Biochemist: The target is a bacterial helix-turn-helix protein, and the binder is a nanobody. The surface it covers includes a helix with neighbouring glutamates and an exposed phenylalanine, the loop that follows, and part of a later helix that is mostly polar and charged. These are the starting sequences, numbered straight along each chain rather than by an antibody scheme.
Target: MAEDIRKLFGKNLRKIRGAQKISQEELAFRCGLHRTYVSSVERGERNISLENIQKLAEALEVSMKDLIPEE
Starting nanobody: QVQLQESGGGLVQAGGSLRLSCAASGSIFSRYATGWYRQAPGKEREFVAAIFDDGGTDYADSVKGRFTISRDNAKNTVYLQMNSLKPEDTAVYYCAVAQWTGTLNLYWGQGTQVTVSS

Here is the predicted structure of the unmutated complex.
């Protein structure tokens, strides 16, 4: 069965953030989001909005397309 | 443009307290977060605390229960009350502002030294 898109997004976010060695707290601060929100997104517990995807992408200096999981 | 001025650093004995201030000047938009980071010699900069536009706060586990971040909107000033200080809290403390205006704007202060002696 296909994995939940929220979980796929969260795994991809964690991978990209981890590769840049940025903590959840620092990413959250840059986005104006609480760390618990970022943590929840990475665990696949949130249906993230397009606006918040844009904030994450800018904070990580990647494109929004990089954050969207491929299949 | 946002300019940040930290103050309140200094030398204090272990168990003591200090209050850091971060005064912001310039054009400040309503939707922003203010945070404190610190960097000890030979270590990477680390997150300490943040206060968000909605009044919510985040703390690093190492300071939770000892440090309190607060904001005085009338003075455009954010405070970090540091209690029960330990030698491992010794670092340069930096104020930072992150604001979203359609794009991310990130501003840093020049830092203030905090030294905790045993």
């Amino acid at each position: 069965m296909a994995e939940d898109i929220r979980k796929l997004f969260g795994k991809n976010l964690r991978k990209i953030r981890g590769a840049q060695k940025i903590s959840q707290e620092e990413l959250a601060f840059r986005c104006g989001l609480h760390r618990t929100y970022v943590s929840s997104v990475e665990r696949g517990e949130r249906n993230i909005s397009l606006e918040n995807i844009q904030k994450l992408a800018e904070a990580l200096e990647v494109s929004m397309k990089d954050l969207i999981p491929e299949e | 443009q946002v300019q940040l001025q930290e103050s309140g650093g200094g030398l204090v004995q272990a168990g003591g307290s200090l209050r850091l201030s971060c005064a912001a000047s310039g054009s400040i938009f309503s939707r922003y977060a203010t945070g404190w980071y610190r960097q000890a010699p030979g270590k990477e900069r680390e997150f300490v605390a943040a206060i968000f536009d909605d009044g919510g706060t985040d703390y690093a586990d190492s300071v939770k229960g000892r440090f309190t971040i607060s904001r005085d909107n009338a003075k455009n000033t954010v405070y970090l009350q540091m209690n029960s200080l330990k030698p491992e809290d010794t670092a340069v403390y930096y104020c930072a502002v992150a604001q979203w205006t359609g794009t991310l704007n990130l501003y840093w202060g020049q830092g203030t030294q905090v030294t905790v002696s045993s």
What holds them together at the outset?

Structural biologist: The target's Phe29 is the hub. The binder's Ala33 in CDR1, Tyr37 in the framework, Phe52 in CDR2, and Ala96 and Ala98 in CDR3 all rest against it. CDR2 also reaches the target's loop and Arg35, while Trp100, Thr103 and Leu104 in CDR3 meet the later helix around Glu58. All of this is modelled: the poses and the effects of each swap come from structure prediction, and no one has measured binding.

Biochemist: Take a double variant first: valine in place of Ala33 in CDR1, and glycine in place of Asp54 in CDR2. Ala33 lies against the target's Phe29, and Asp54 hydrogen-bonds to the target's His34.

Structural biologist: The pair is strongly disfavored by the calculation, so the template stays as it was. The model finds no placement it trusts, leaving no new contacts to read. Extra bulk at 33 or the loss of the aspartate's hydrogen bond could each contribute, but the two swaps aren't separated here.

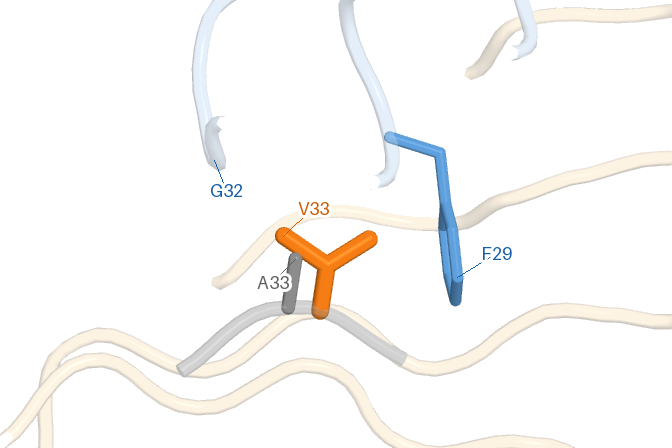
Valine in place of Ala33, with the old side chain in gray, the new one in orange and the target's Phe29 and Gly32 in blue. In every panel, a dashed line is a polar contact in that particular model; only those that persist from model to model count as bonds in the text.

Biochemist: Next, valine in place of Asp58, in CDR2. The aspartate lies against the target's Arg35 and hydrogen-bonds to its backbone.

Structural biologist: Predicted affinity increases, and Val58 joins the template. It touches the target's Glu25 as well as Arg35, and the binder's Tyr37 gains a hydrogen bond to Glu26. A likely reason is charge: the swap removes an acidic group from the neighbourhood of Glu25, which seems to outweigh the lost hydrogen bond.

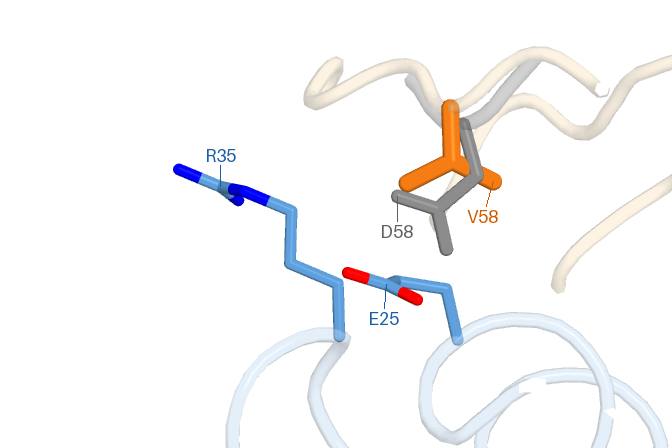
Valine in place of Asp58, near the target's Glu25 and Arg35, with the old binder laid onto the new pose.

Biochemist: What about threonine in place of that new Val58, which touches Glu25 and Arg35?

Structural biologist: The predicted effect is neutral, so Val58 stays. Thr58 keeps the contact with Glu25 but not the one with Arg35. Elsewhere, Phe47 regains Glu25 while Leu104 loses Arg30 and Ala59. Threonine is about valine's size and also uncharged, which probably explains why little changes.

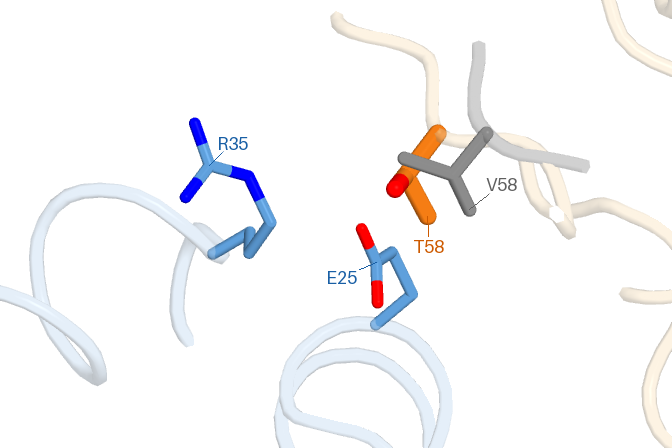
Threonine in place of Val58, near the target's Glu25 and Arg35.

Biochemist: Now CDR3: threonine in place of Trp100. In this template the tryptophan lies across the target's Glu51, Gln54, Lys55 and Glu58, with a hydrogen bond to Glu51.

Structural biologist: This swap is predicted to destabilize the complex, and the template is unchanged. Thr100 does no more than graze the target's Gly32, and the hydrogen bond from the binder's Thr103 to Glu58 disappears too. The small side chain probably can't replace the broad surface the tryptophan covers.

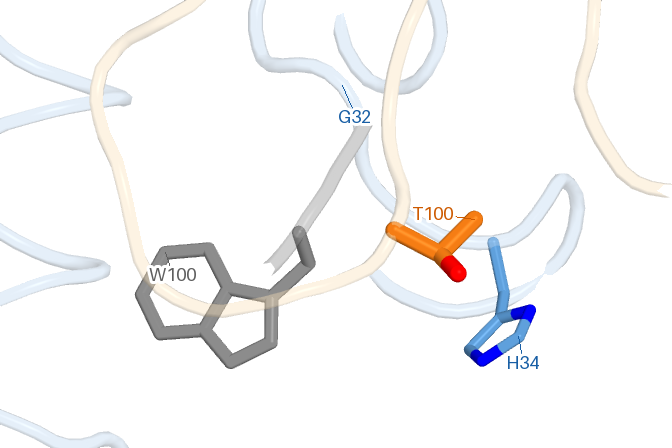
Threonine in place of Trp100, with the target's Gly32 and His34 and the old binder laid onto the new pose.

Biochemist: Further along CDR3, consider phenylalanine in place of Leu106, which only brushes the target's Arg30.

Structural biologist: It is disfavored by the calculation, so Leu106 remains. Yet Phe106 makes more local contact, against the target's Phe29 and Arg30. The one recorded loss is Val58's contact with Arg35, and that alone doesn't clearly account for the result.

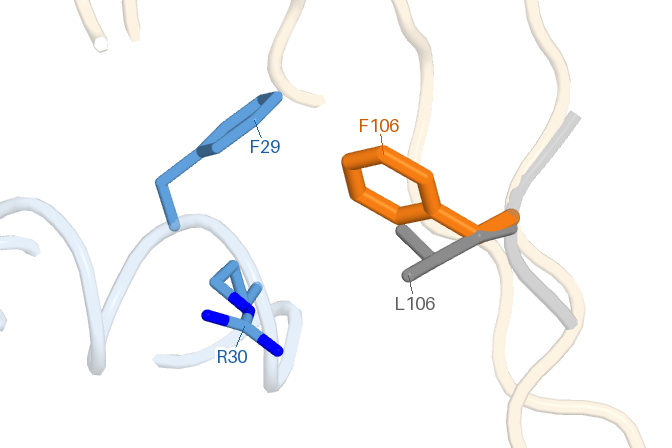
Phenylalanine in place of Leu106, near the target's Phe29 and Arg30.

Biochemist: Here is another pair: valine in place of Ala33, against Phe29, together with tyrosine in place of Leu106, still only brushing Arg30.

Structural biologist: The predicted effect is negative and large, and neither swap is kept. Again the model settles on no reliable pose. Valine at 33 is common to both failed pairs, so crowding beside Phe29 is a reasonable suspicion, but it is never tested alone.

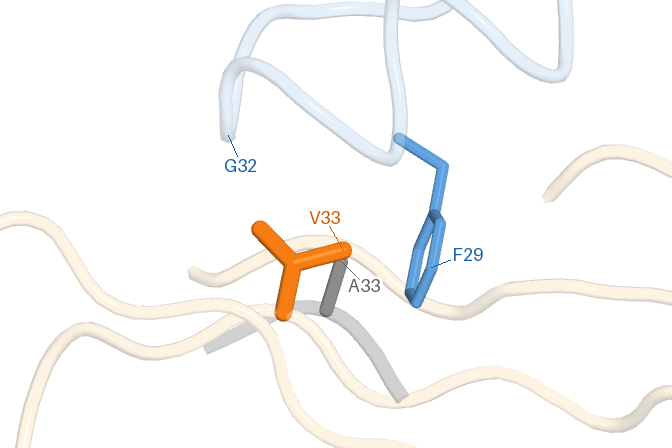
Valine in place of Ala33, near the target's Phe29 and Gly32.

Biochemist: Then a pair across two loops: serine in place of Arg31 in CDR1, which has no lasting contact with the target, and leucine in place of Phe52 in CDR2, which lies against the target's Ala28, Phe29 and Arg35.

Structural biologist: Together they are favored by the calculation, and both enter the template. Leu52 now sits against the target's Gly32 and His34, while Ser31 still touches nothing consistently. Phe47 regains Glu25 and Ala98 regains Phe29, but Trp100 loses its hydrogen bond to Glu51. With gains and losses mixed, the contacts don't settle the reason, or which swap matters.

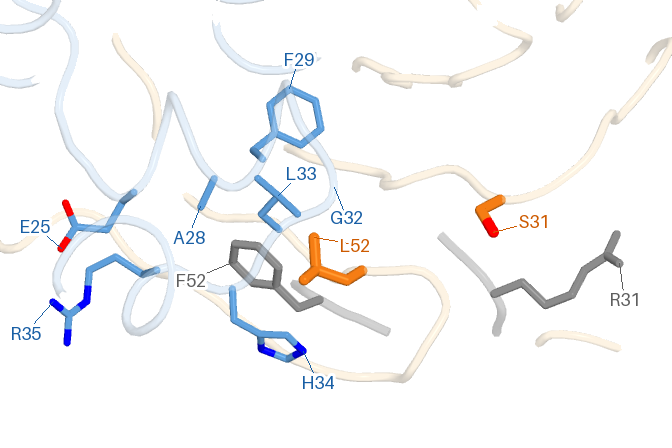
Leucine in place of Phe52 and serine in place of Arg31, with the target's Glu25, Ala28, Phe29, Gly32, Leu33, His34 and Arg35.

Biochemist: On that template, try tyrosine in place of Thr34 in CDR1. The threonine just reaches the target's Phe29.

Structural biologist: Predicted affinity decreases, and Thr34 stays. Tyr34 has the same marginal contact with Phe29, so the larger aromatic ring gains nothing visible there. The contacts alone don't explain the drop.

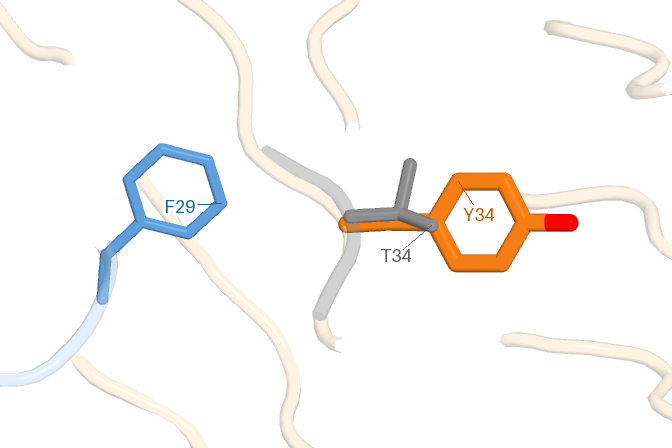
Tyrosine in place of Thr34, near the target's Phe29.

Biochemist: And arginine in place of Thr34, at the same edge of Phe29?

Structural biologist: That, too, is predicted to destabilize the complex, and the template holds. Arg34 also makes only slight contact with Phe29. Since a long charged side chain and an aromatic one both do worse, limited room at 34 is a plausible inference, though the contacts don't prove it.

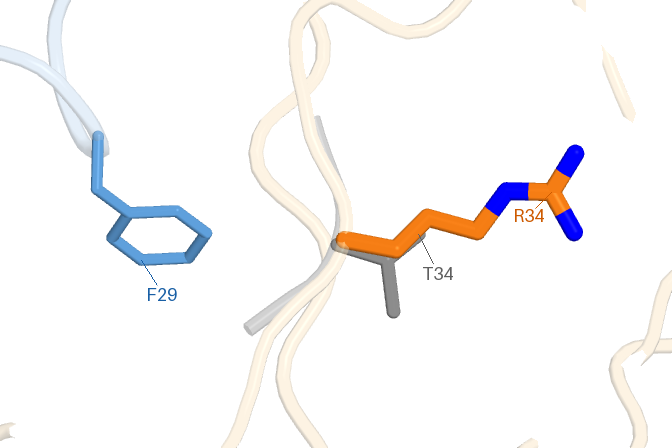
Arginine in place of Thr34, near the target's Phe29.

Biochemist: Back in CDR3, what of asparagine in place of Leu104? The leucine rests against the target's Glu58 and Ala59, and its backbone hydrogen-bonds to Glu58.

Structural biologist: It is heavily disfavored by the calculation, so Leu104 is retained. Asn104 still touches Glu58 but loses Ala59 and the backbone hydrogen bond. The neighbouring hydrogen bonds from Gly102 to Gln54 and from Thr103 to Glu58 vanish as well. A polar side chain is probably a poorer partner for Ala59 than leucine is.

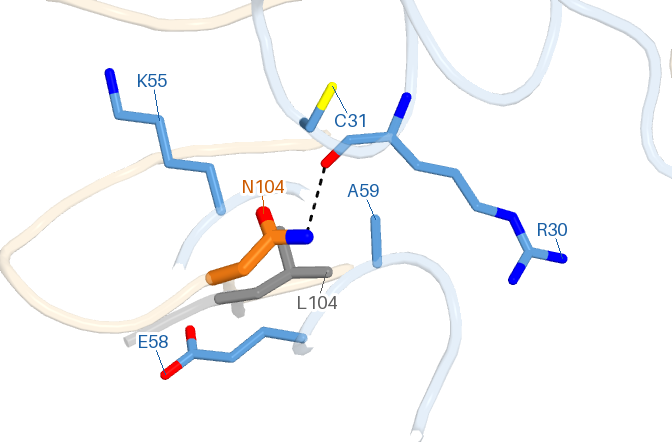
Asparagine in place of Leu104, near the target's Arg30, Cys31, Lys55, Glu58 and Ala59.

Biochemist: Phenylalanine in place of Leu106 can be asked again, now that 31 and 52 have changed. The leucine still only skims Arg30.

Structural biologist: This time the calculation shows no meaningful change, and the template keeps leucine. Phe106 lies against the target's Phe29. The same swap was unfavorable in the earlier template, so its predicted effect depends on the surroundings; the contacts don't say exactly how.

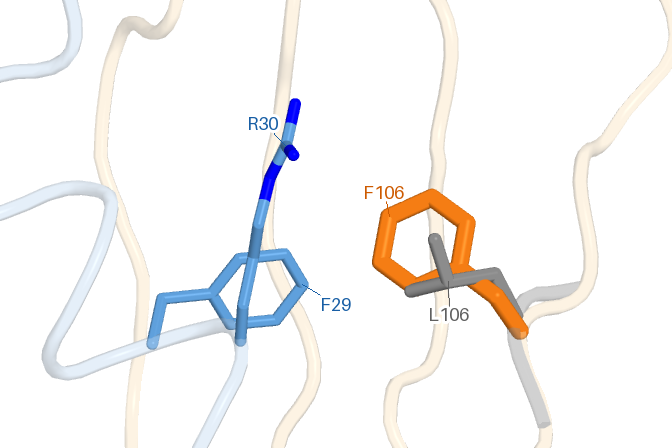
Phenylalanine in place of Leu106 in the newer template, near the target's Phe29 and Arg30.

Biochemist: Another CDR3 pair: glutamate in place of Gly102, whose backbone hydrogen-bonds to the target's Gln54, and glycine in place of Leu104, with its contacts to Glu58 and Ala59.

Structural biologist: Predicted affinity decreases steeply, and both original residues stay. No dependable pose emerges. Glycine removes leucine's nonpolar side chain, while glutamate brings negative charge towards an acidic patch. Either could hurt, and this variant can't divide the blame.

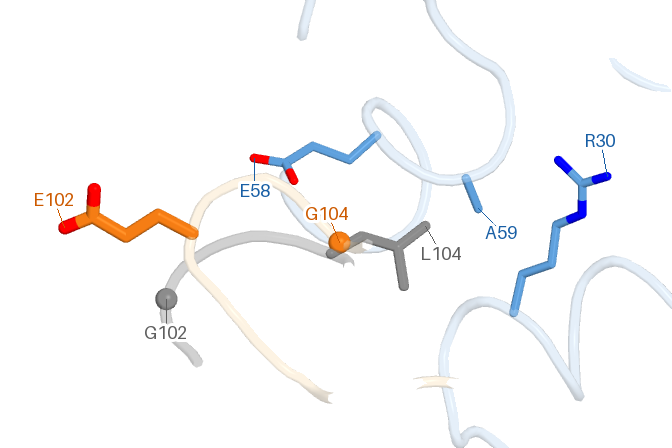
Glycine in place of Leu104 and glutamate in place of Gly102, with the target's Arg30, Glu58 and Ala59 and the variant laid onto the earlier design's pose.

Biochemist: So consider aspartate in place of Gly102 by itself, with the same backbone hydrogen bond to Gln54 at stake.

Structural biologist: The predicted effect is negative, and Gly102 remains. Asp102 comes only marginally near the target's Gln54 and Glu58, without the backbone hydrogen bond. Placing an acidic side chain close to Glu58 is a likely part of the cost.

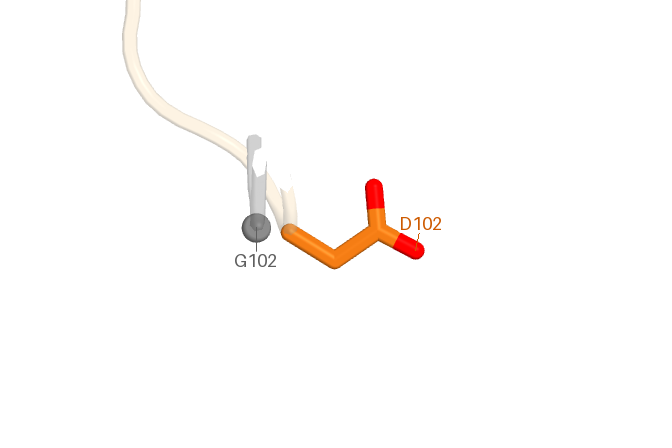
Aspartate in place of Gly102, with no target residue close enough to be drawn.

Biochemist: In CDR1, how about valine in place of Gly35, which sits at the margin of the target's Phe29?

Structural biologist: It is strongly disfavored by the calculation, so the glycine stays. The model offers no trustworthy pose. Glycine has no side chain beyond a hydrogen, so the likeliest problem is that valine's added bulk doesn't fit.

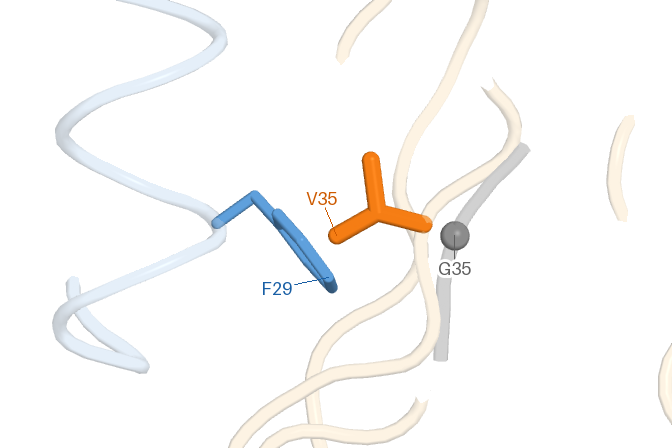
Valine in place of Gly35, near the target's Phe29, with the variant laid onto the earlier design's pose.

Biochemist: Over in CDR2, look at alanine in place of Gly56, which comes just within reach of the target's His34.

Structural biologist: This swap is predicted to stabilize the complex, and Ala56 is carried forward. It now rests against His34. The added methyl group probably supplies a little nonpolar contact where glycine had almost none.

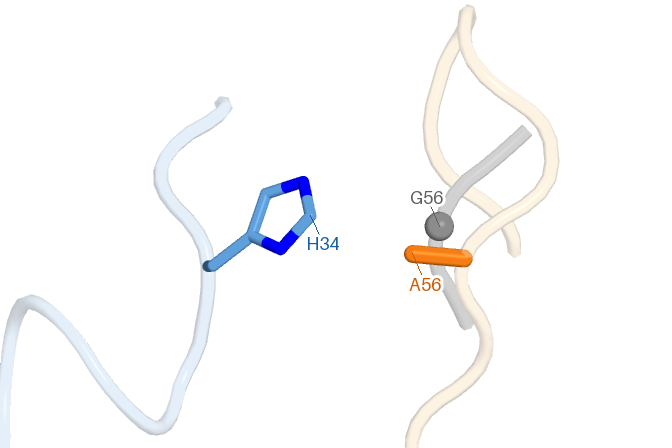
Alanine in place of Gly56, near the target's His34.

Biochemist: What does aspartate in place of Tyr32 do? This CDR1 tyrosine has no lasting contact with the target.

Structural biologist: Predicted affinity is essentially unchanged, and the template keeps Tyr32. Asp32 makes no steady contact either, although Trp100 picks up the target's Cys31. A side chain that isn't engaged has little to lose, which fits the flat result.

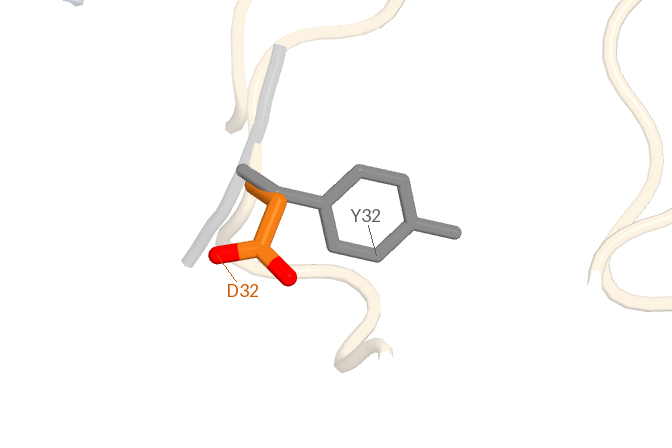
Aspartate in place of Tyr32, with no target residue close enough to be drawn.

Biochemist: And a pair: valine in place of Gly35, again beside Phe29, with aspartate in place of Trp100, which covers the target's Gln54, Lys55 and Glu58.

Structural biologist: The calculation disfavors it by a wide margin, and the template stands. No reliable pose results. Valine at 35 does comparable harm alone, so the aspartate's own share can't be read, though it would replace a broad aromatic surface with a small acidic one near Glu58.

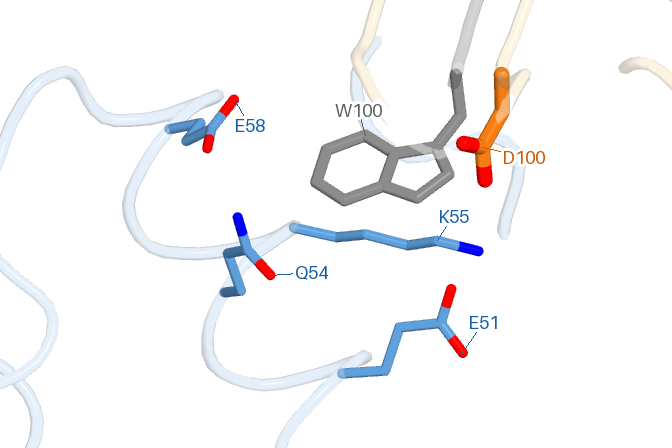
Aspartate in place of Trp100, near the target's Glu51, Gln54, Lys55 and Glu58, with the variant laid onto the earlier design's pose.

Biochemist: Where does that leave the best design?

Structural biologist: It is the template with Ser31, Leu52, Ala56 and Val58, and its predicted affinity is far higher than the starting nanobody's.
Final nanobody: QVQLQESGGGLVQAGGSLRLSCAASGSIFSSYATGWYRQAPGKEREFVAAILDDGATVYADSVKGRFTISRDNAKNTVYLQMNSLKPEDTAVYYCAVAQWTGTLNLYWGQGTQVTVSS

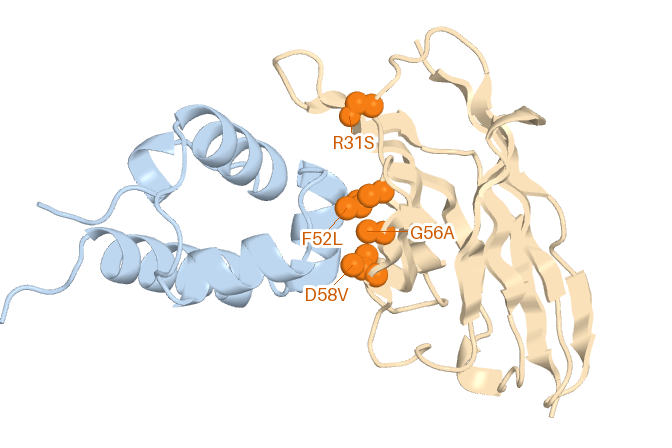
The whole final complex, with the target in pale blue, the binder in pale orange and the side chains that differ from the start as orange spheres.

Biochemist: What, then, does this target want from a binder?

Structural biologist: Around the target's Phe29, the predictions favor a close nonpolar fit from small residues: Ala33, Ala96 and Ala98, with Tyr37 adding hydrogen bonds to Glu26 and Arg30. Gly35 should stay free of bulk, and Thr34 is better than the two larger residues tried. Valine at 33 is suspect, but only from pairs.

Facing Glu25, position 58 favors a compact uncharged side chain, valine or threonine, over aspartate. Near His34, alanine at 56 helps; leucine at 52 looks suitable, though it arrived with Ser31. Asp54 hydrogen-bonds to His34, but its value is never isolated.

Against the later helix, the predictions favor a broad aromatic at 100 and a nonpolar leucine at 104, with glycine at 102 and Thr103 hydrogen-bonding to Glu58. Avoid acidic residues at 102, and avoid trading Trp100 for something small. Position 106 tolerates phenylalanine in one template but not the other, so its lesson stays open.